Q: What surface does this minibinder cover on its target, a SnoaL-like domain-containing protein?

Target: MTRTDLHSDALPSTVRGFLAAGTVHDADTASSFLTADVVVVDQDETFRGRDEVHAFLRDAGSEFEYTTEQTGARRVDDDHWVVTLRLEGTFPGGVAELDYRFTLRAGLIAELVIANHEA

Starting binder: ENYVIYEITVGDKTFELYLYYGSPINITAELSEPEEFIFTDEEIDEIASQFKGRTRRVVKRYLKKLKEELQ

This is the structural model for those sequences.
């Protein structure tokens, strides 16, 4: 099977920084890449503004041990990016593959939609 | 769908709580029989205290919402 995804260095530095901070569960650093009016959608749940999103980022996945591997990336345009992540660890089911759909505004993340990968 | 079922007893109430894991960051709570009991705030706190992290918050939020809907 051949890989057709972008190199990780093709992603905007803001997206790379956000994902790296998430990998080490650093919600403060992850939040520094967001607009003040950011919206995060995690399947059916929506978090609005820095306070709600920070709390989501702080708590998300915190009770489990898992690895995160980027398995894909796609540029829709300069302000819209999709990153596919494979998570593997101690949570029930042991494996999840997610799409993180970023909307950027002025180089910051204005919207992030997290959903199961079904490409 | 990946899930875990917990059988919980609080006082004289015994029930099953389902936790569904779409990922380590998306957790959903559901009772097998959501209309069987109306829990007090104290009972909700006791149930939620058996969990930690985001799971505790999700369980507590679900049970409080359910209590409001049943009253």
């Amino acid at each position: 099977m051949t890989r057709t995804d972008l190199h990780s260095d093709a992603l905007p530095s803001t997206v790379r920084g956000f994902l790296a901070a998430g990998t080490v569960h650093d919600a403060d650093t992850a939040s520094s890449f967001l607009t003040a009016d950011v919206v995060v959608v995690d399947q059916d749940e929506t978090f609005r503004g820095r306070d709600e999103v920070h709390a989501f980022l702080r708590d998300a996945g915190s009770e489990f041990e898992y690895t995160t591997e980027q398995t894909g990336a796609r540029r829709v345009d300069d302000d819209h990016w999709v990153v596919t992540l494979r998570l593997e660890g101690t949570f029930p089911g042991g494996v999840a593959e997610l799409d993180y759909r970023f909307t950027l505004r002025a180089g910051l993340i204005a919207e992030l939609v997290i959903a199961n990968h079904e490409a | 769908e990946n899930y875990v079922i917990y059988e919980i007893t609080v006082g004289d109430k015994t029930f099953e709580l389902y936790l569904y894991y779409g990922s380590p960051i998306n957790i959903t709570a559901e009772l097998s029989e959501p209309e069987e009991f109306i829990f007090t705030d104290e009972e909700i706190d006791e149930i939620a205290s058996q969990f930690k992290g985001r799971t505790r918050r999700v369980v507590k939020r679900y049970l409080k919402k359910l209590k409001e809907e049943l009253q």

A: It covers a hydrophobic patch, including target F64, Y66, L87, F91 and L98, and an acidic rim, including D42, E45, D59 and E63. Binder residues 21 to 26, a loop and its flanking strand ends, lie across the patch, while the binder's second helix meets the rim. All structures and outcomes here are computed predictions, with nothing measured in a lab.

Q: What does N26→K do? In the binder's third strand, N26 hydrogen-bonds to target D42 and Q43.

A: Computed binding goes down, and the binder has no reliable placement. A long, charged side chain may fit poorly here despite the nearby acids. The starting sequence remains the working design.

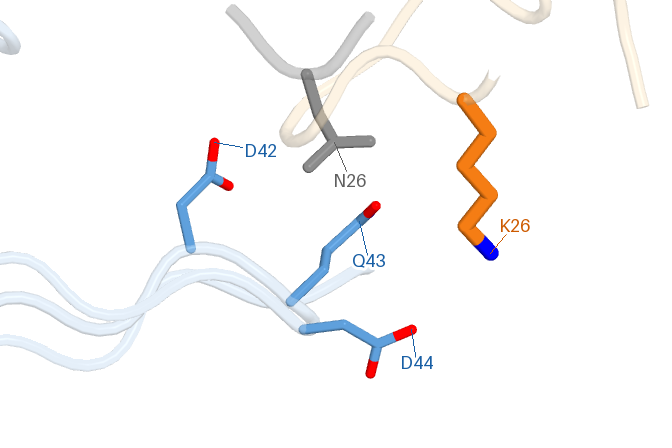
N26→K overlaid on the earlier pose, with the old side chain gray, the new one orange and target D42, Q43 and D44 blue. Here and below, any dashes link polar atoms that lie close in one sampled model; only those that persist from model to model count as bonds in the text.

Q: And P24→K? This binder loop proline sits against target F64, Y66, L87 and F91, with a backbone hydrogen bond to G61.

A: The design is predicted to bind more weakly, and its pose is uncertain. Lysine probably suits this hydrophobic cluster badly.

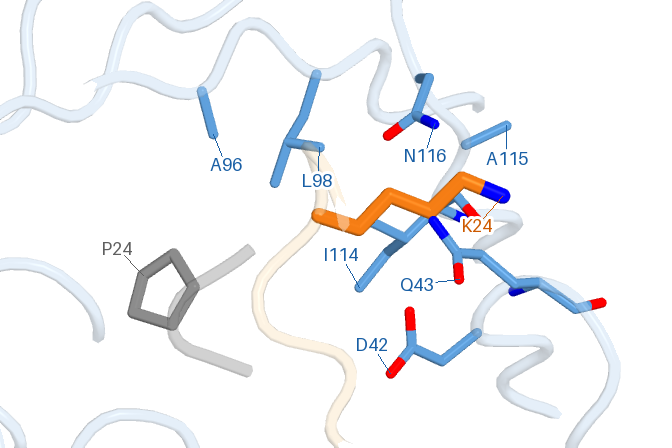
P24→K overlaid on the earlier pose, near target D42, L98 and I114.

Q: What about N26→T, at the asparagine that bonds to target D42 and Q43?

A: Predicted affinity falls, with no dependable pose to show why. Threonine branches close to the backbone, which might strain the local conformation.

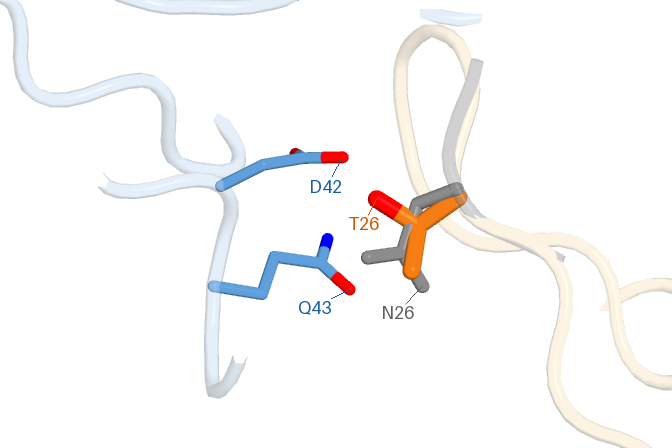
N26→T overlaid on the earlier pose, beside target D42 and Q43.

Q: In the binder's second helix, R57 only grazes target D59. How does R57→H fare?

A: Computed binding goes up, and H57 enters the working design. It rests against target E45 and hydrogen-bonds to it, so the compact ring may fit the rim better. Elsewhere, binder R61 gains a salt bridge to target D44, while binder P24 loses its backbone bond to target G61.

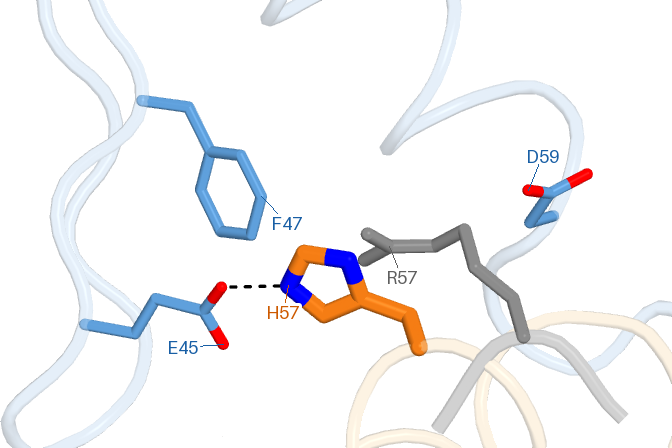
R57→H with target E45, F47 and D59.

Q: Binder I25, in the loop, lies against target F56 and A60. What comes of I25→Q?

A: Predicted affinity rises sharply, and the mutation is kept. Glutamine touches the same residues, so its own contacts do not explain the gain. Binder E1 gains a backbone hydrogen bond to target G93, and binder N26 bonds to target D44 and the D42 backbone, although binder H57 loses its bond to E45. A polar side chain may let the loop settle differently.

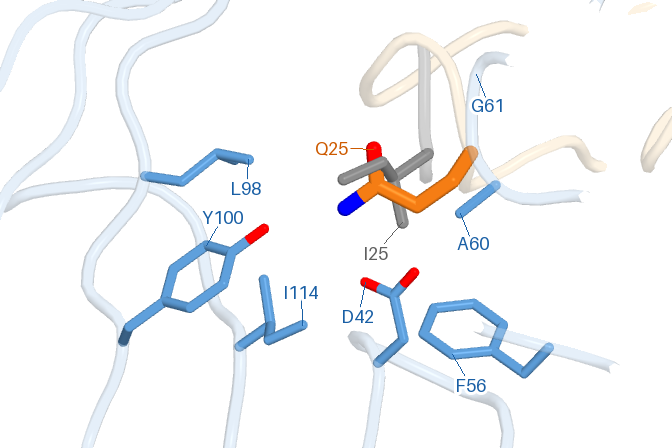
I25→Q among target F56, A60, L98 and Y100.

Q: How about P24→F, where the proline nestles against target F64, Y66, L87 and F91?

A: It is predicted to be severely damaging, leaving no trustworthy pose. Hydrophobicity alone seems insufficient: the site may need proline's small size or its constrained backbone.

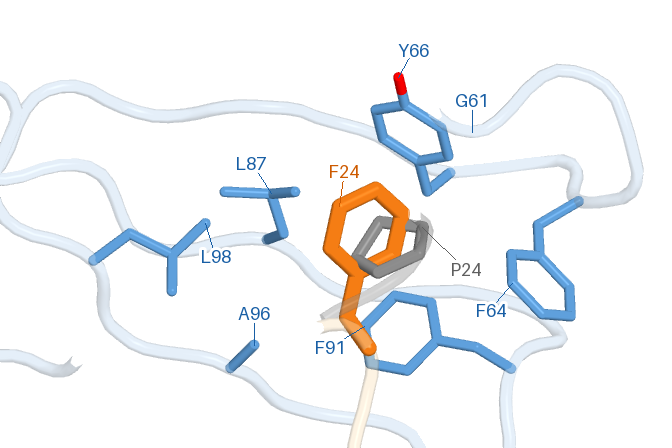
P24→F among target F64, Y66, L87 and F91.

Q: Binder K52, in a loop, just brushes target E63. What does K52→R change?

A: Computed binding stays about level, and K52 is retained. Arginine also only brushes E63, suggesting a peripheral position.

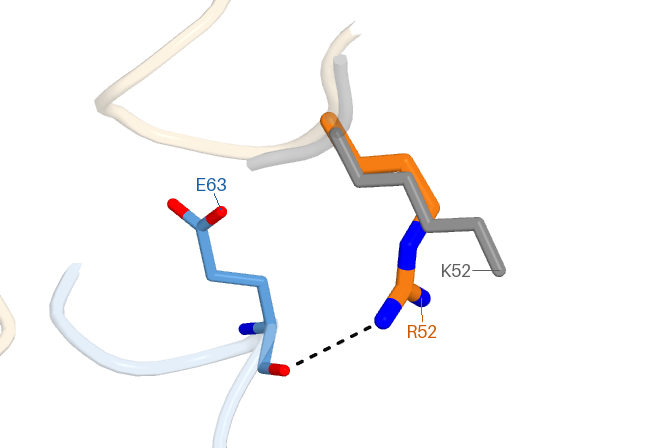
K52→R beside target E63.

Q: In the working design, binder H57 now hydrogen-bonds to target D59. What happens with H57→N?

A: This is expected to reduce affinity. Asparagine makes no consistent target contact, and binder R54 loses its packing against target F47 and D59. Histidine may have the reach and shape to engage the rim and support R54.

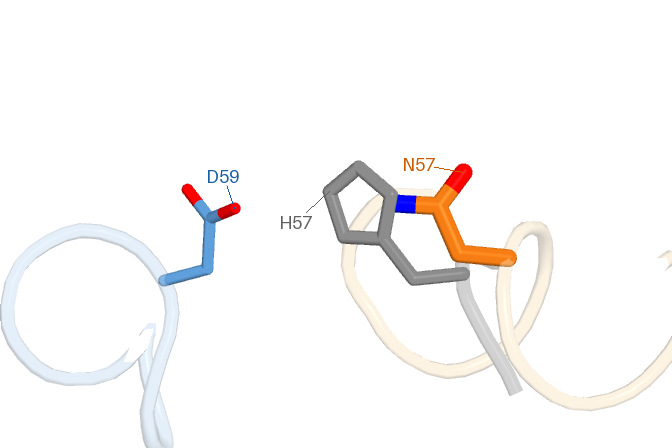
H57→N beside target D59.

Q: And N26→G? Binder N26 currently touches target Q43 and hydrogen-bonds to D44 and the D42 backbone.

A: It is predicted to be tolerated, with little change, so N26 stays. Glycine hardly reaches D42 and Q43, but binder G22 and Q25 gain hydrogen bonds to target N116 and D42, respectively. Those may compensate, or the position may favor a backbone shape that glycine and asparagine both adopt easily.

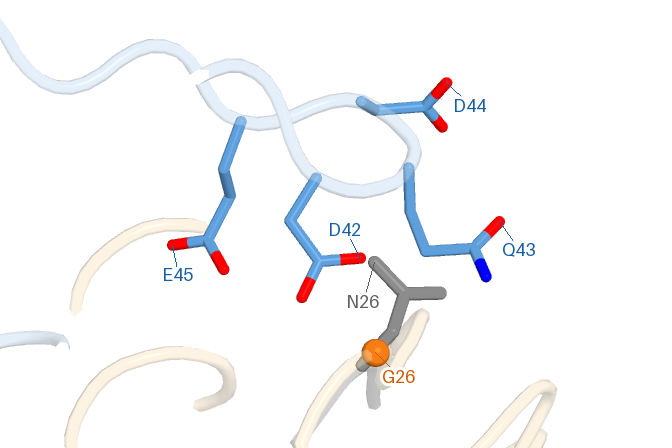
N26→G with target D42, Q43, D44 and E45.

Q: Binder R61, in the second helix, forms a salt bridge with target E45. What about R61→K?

A: Predicted affinity is essentially unchanged, and R61 remains. Lysine has no stable target contact, which suggests that this salt bridge contributes little.

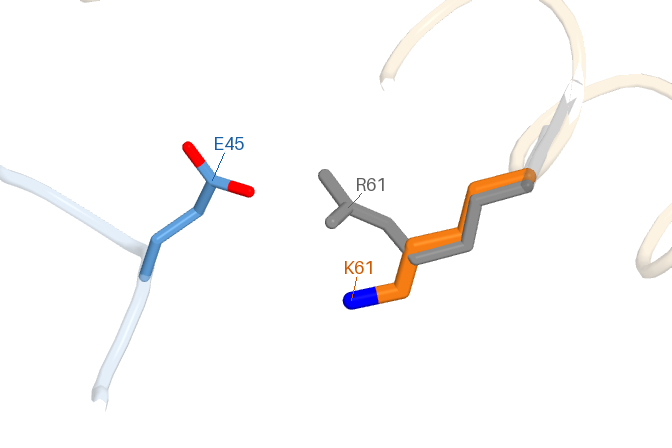
R61→K beside target E45.

Q: In the binder's second strand, S23 rests on target L98. How does S23→N do?

A: Computed binding goes down steeply. Asparagine keeps the L98 contact and adds a hydrogen bond to target D42, while binder E1 loses its backbone bond to target G93. These contacts do not readily explain so large a drop, though space here may be tight.

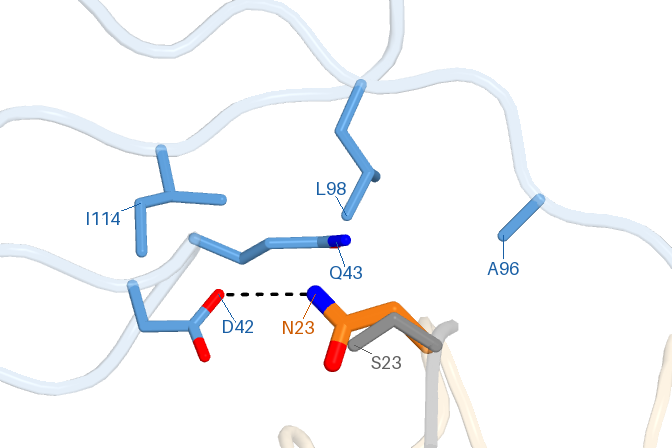
S23→N near target D42, Q43 and L98.

Q: What does N26→R do, replacing the asparagine that contacts target D42, Q43 and D44?

A: The design is predicted to bind more weakly. Yet arginine forms a salt bridge with target D42, hydrogen-bonds to N116 and touches Q43, L98 and A115. Binder R54 meanwhile loses contact with target F47, so accommodating a long side chain may cost more than its contacts return.

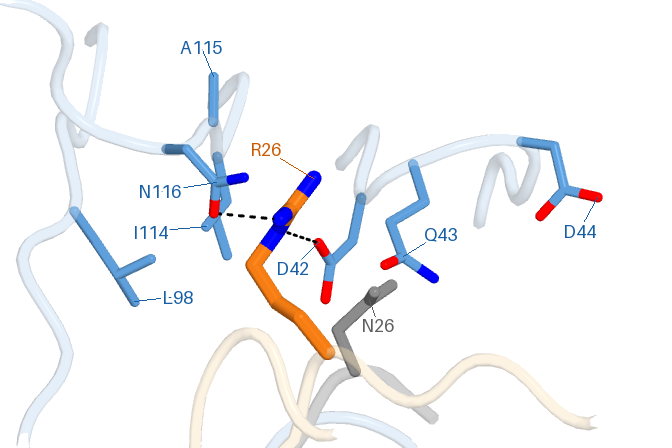
N26→R among target D42, Q43, L98, A115 and N116.

Q: Binder G22, in the second strand, lightly touches target Q43, A96, L98 and N116. What follows from G22→N?

A: The design is predicted to bind more tightly and becomes the working design. N22 lies against Q43 and hydrogen-bonds to N116, plausibly filling a polar gap. Binder Q25 also gains a bond to target Y100, and binder N26 trades its bond to target D44 for one to E45.

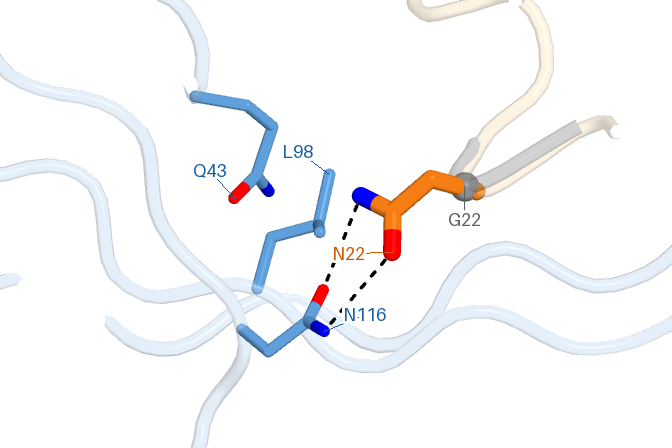
G22→N with target Q43, L98 and N116.

Q: In the second helix, binder R54 forms a salt bridge with target E45 and lies along F47, F56 and D59. What about R54→I?

A: Predicted affinity falls a long way. Isoleucine contacts only target D59 and A60, and binder N22 and N26 lose their bonds to target N116 and E45. Arginine probably supplies both the charge for the acid and the length to reach the aromatic rings.

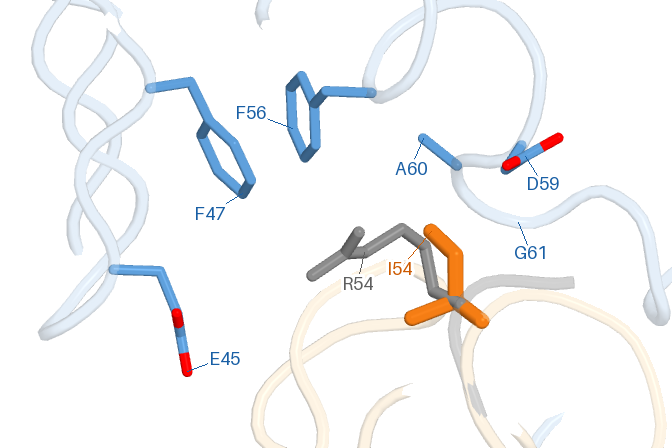
R54→I among target E45, F47, F56, D59 and A60.

Q: How does P24→L fare, at the proline facing target F64, Y66, L87 and F91?

A: It is expected to reduce affinity greatly, and no convincing pose emerges. Leucine is hydrophobic but presumably cannot hold the loop as proline does.

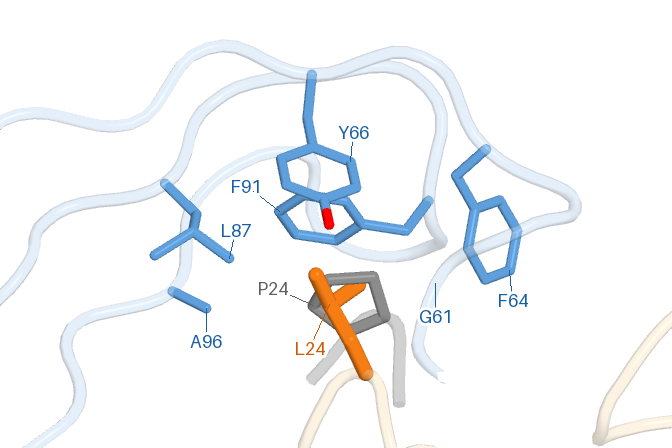
P24→L among target F64, Y66, L87 and F91.

Q: And R54→L, at the arginine that meets target E45, F47, F56 and D59?

A: Computed binding goes down heavily. Leucine only skims target F56, D59 and E63, and binder N22 and N26 again lose their bonds to N116 and E45. A shorter, uncharged side chain apparently unsettles the neighboring interface too.

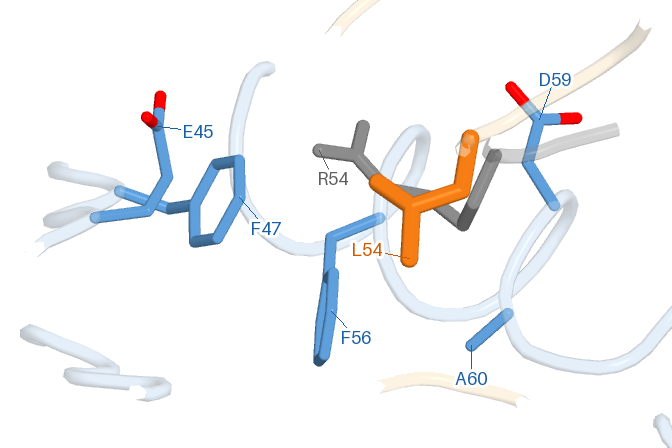
R54→L with target E45, F47, F56 and D59.

Q: Binder Y21, in the second strand, leans on target F64 and P92. What does Y21→L do?

A: This design is predicted to bind far more weakly, and its placement is unreliable. A flat aromatic ring probably fits against the target's phenylalanine and proline in a way leucine cannot.

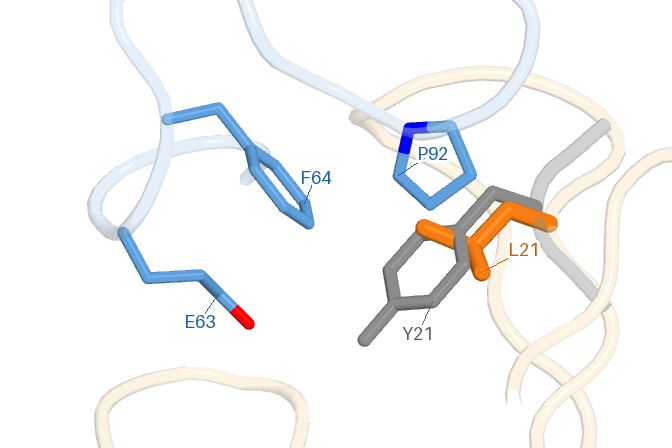
Y21→L near target E63, F64 and P92.

Q: What about K52→L, at the lysine that grazes target E63?

A: It is predicted to be tolerated, without a clear gain, and K52 stays. Leucine makes the same marginal contact, so charge seems unimportant here.

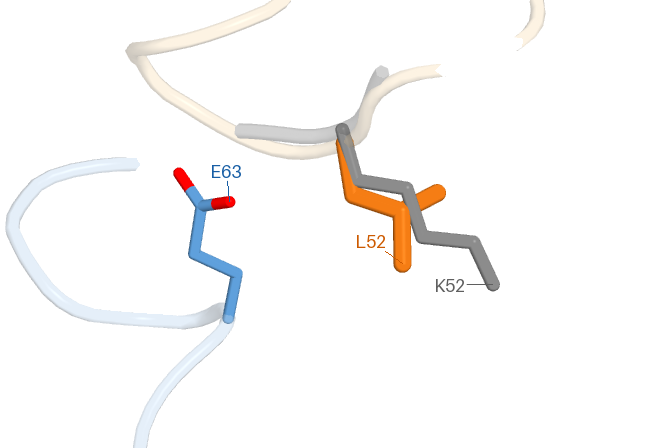
K52→L beside target E63.

Q: And P24→R, where the proline contacts target F64, Y66, L87 and F91?

A: Predicted affinity falls sharply, with no credible pose. Arginine likely brings unwelcome charge and bulk while removing proline's rigidity.

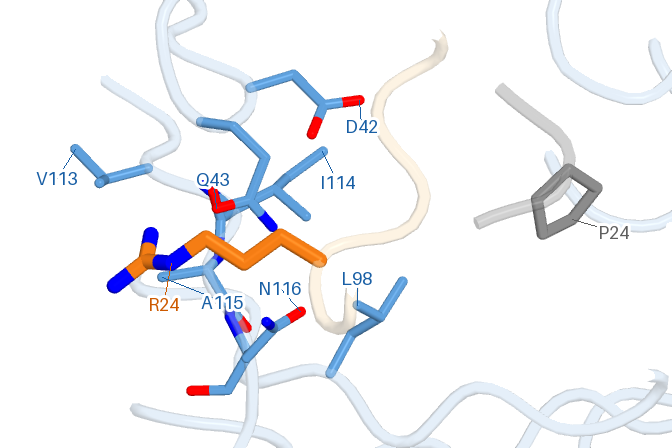
P24→R overlaid on the earlier pose, near target D42, L98 and N116.

Q: Which design comes out best overall?

A: The one carrying G22→N + I25→Q + R57→H, which is predicted to bind far more tightly than the start.

Final binder: ENYVIYEITVGDKTFELYLYYNSPQNITAELSEPEEFIFTDEEIDEIASQFKGRTRHVVKRYLKKLKEELQ

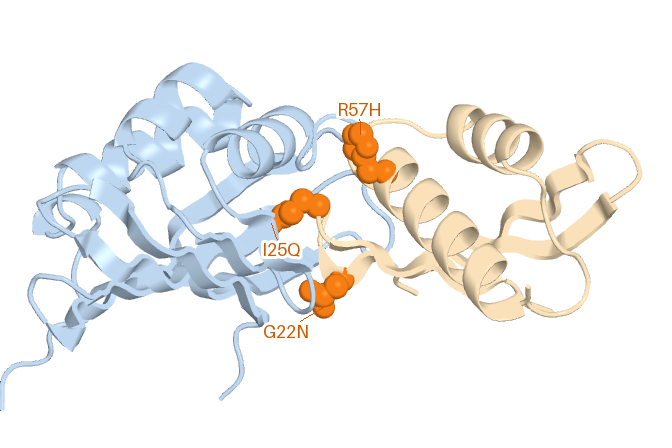
The final complex, with the target pale blue, the binder pale orange and the mutated side chains N22, Q25 and H57 as orange spheres.

Q: What does this target want from a binder?

A: At the hydrophobic patch, the predictions favor proline at binder position 24, supported by aromatic Y21 and small S23. Around these they favor neutral amides: binder N22 toward target Q43 and N116, and binder Q25 toward target F56, A60 and Y100. Binder position 26 accepts asparagine or glycine. At the acidic rim, they favor the long, positive binder R54, which spans target E45, F47 and F56, with histidine at 57. Binder positions 52 and 61 appear more forgiving.

The predictions argue against replacing binder P24, enlarging S23, or putting aliphatic side chains at 21 or 54. They also disfavor lysine, arginine and threonine at 26, where fit seems to matter more than matching the target's charge.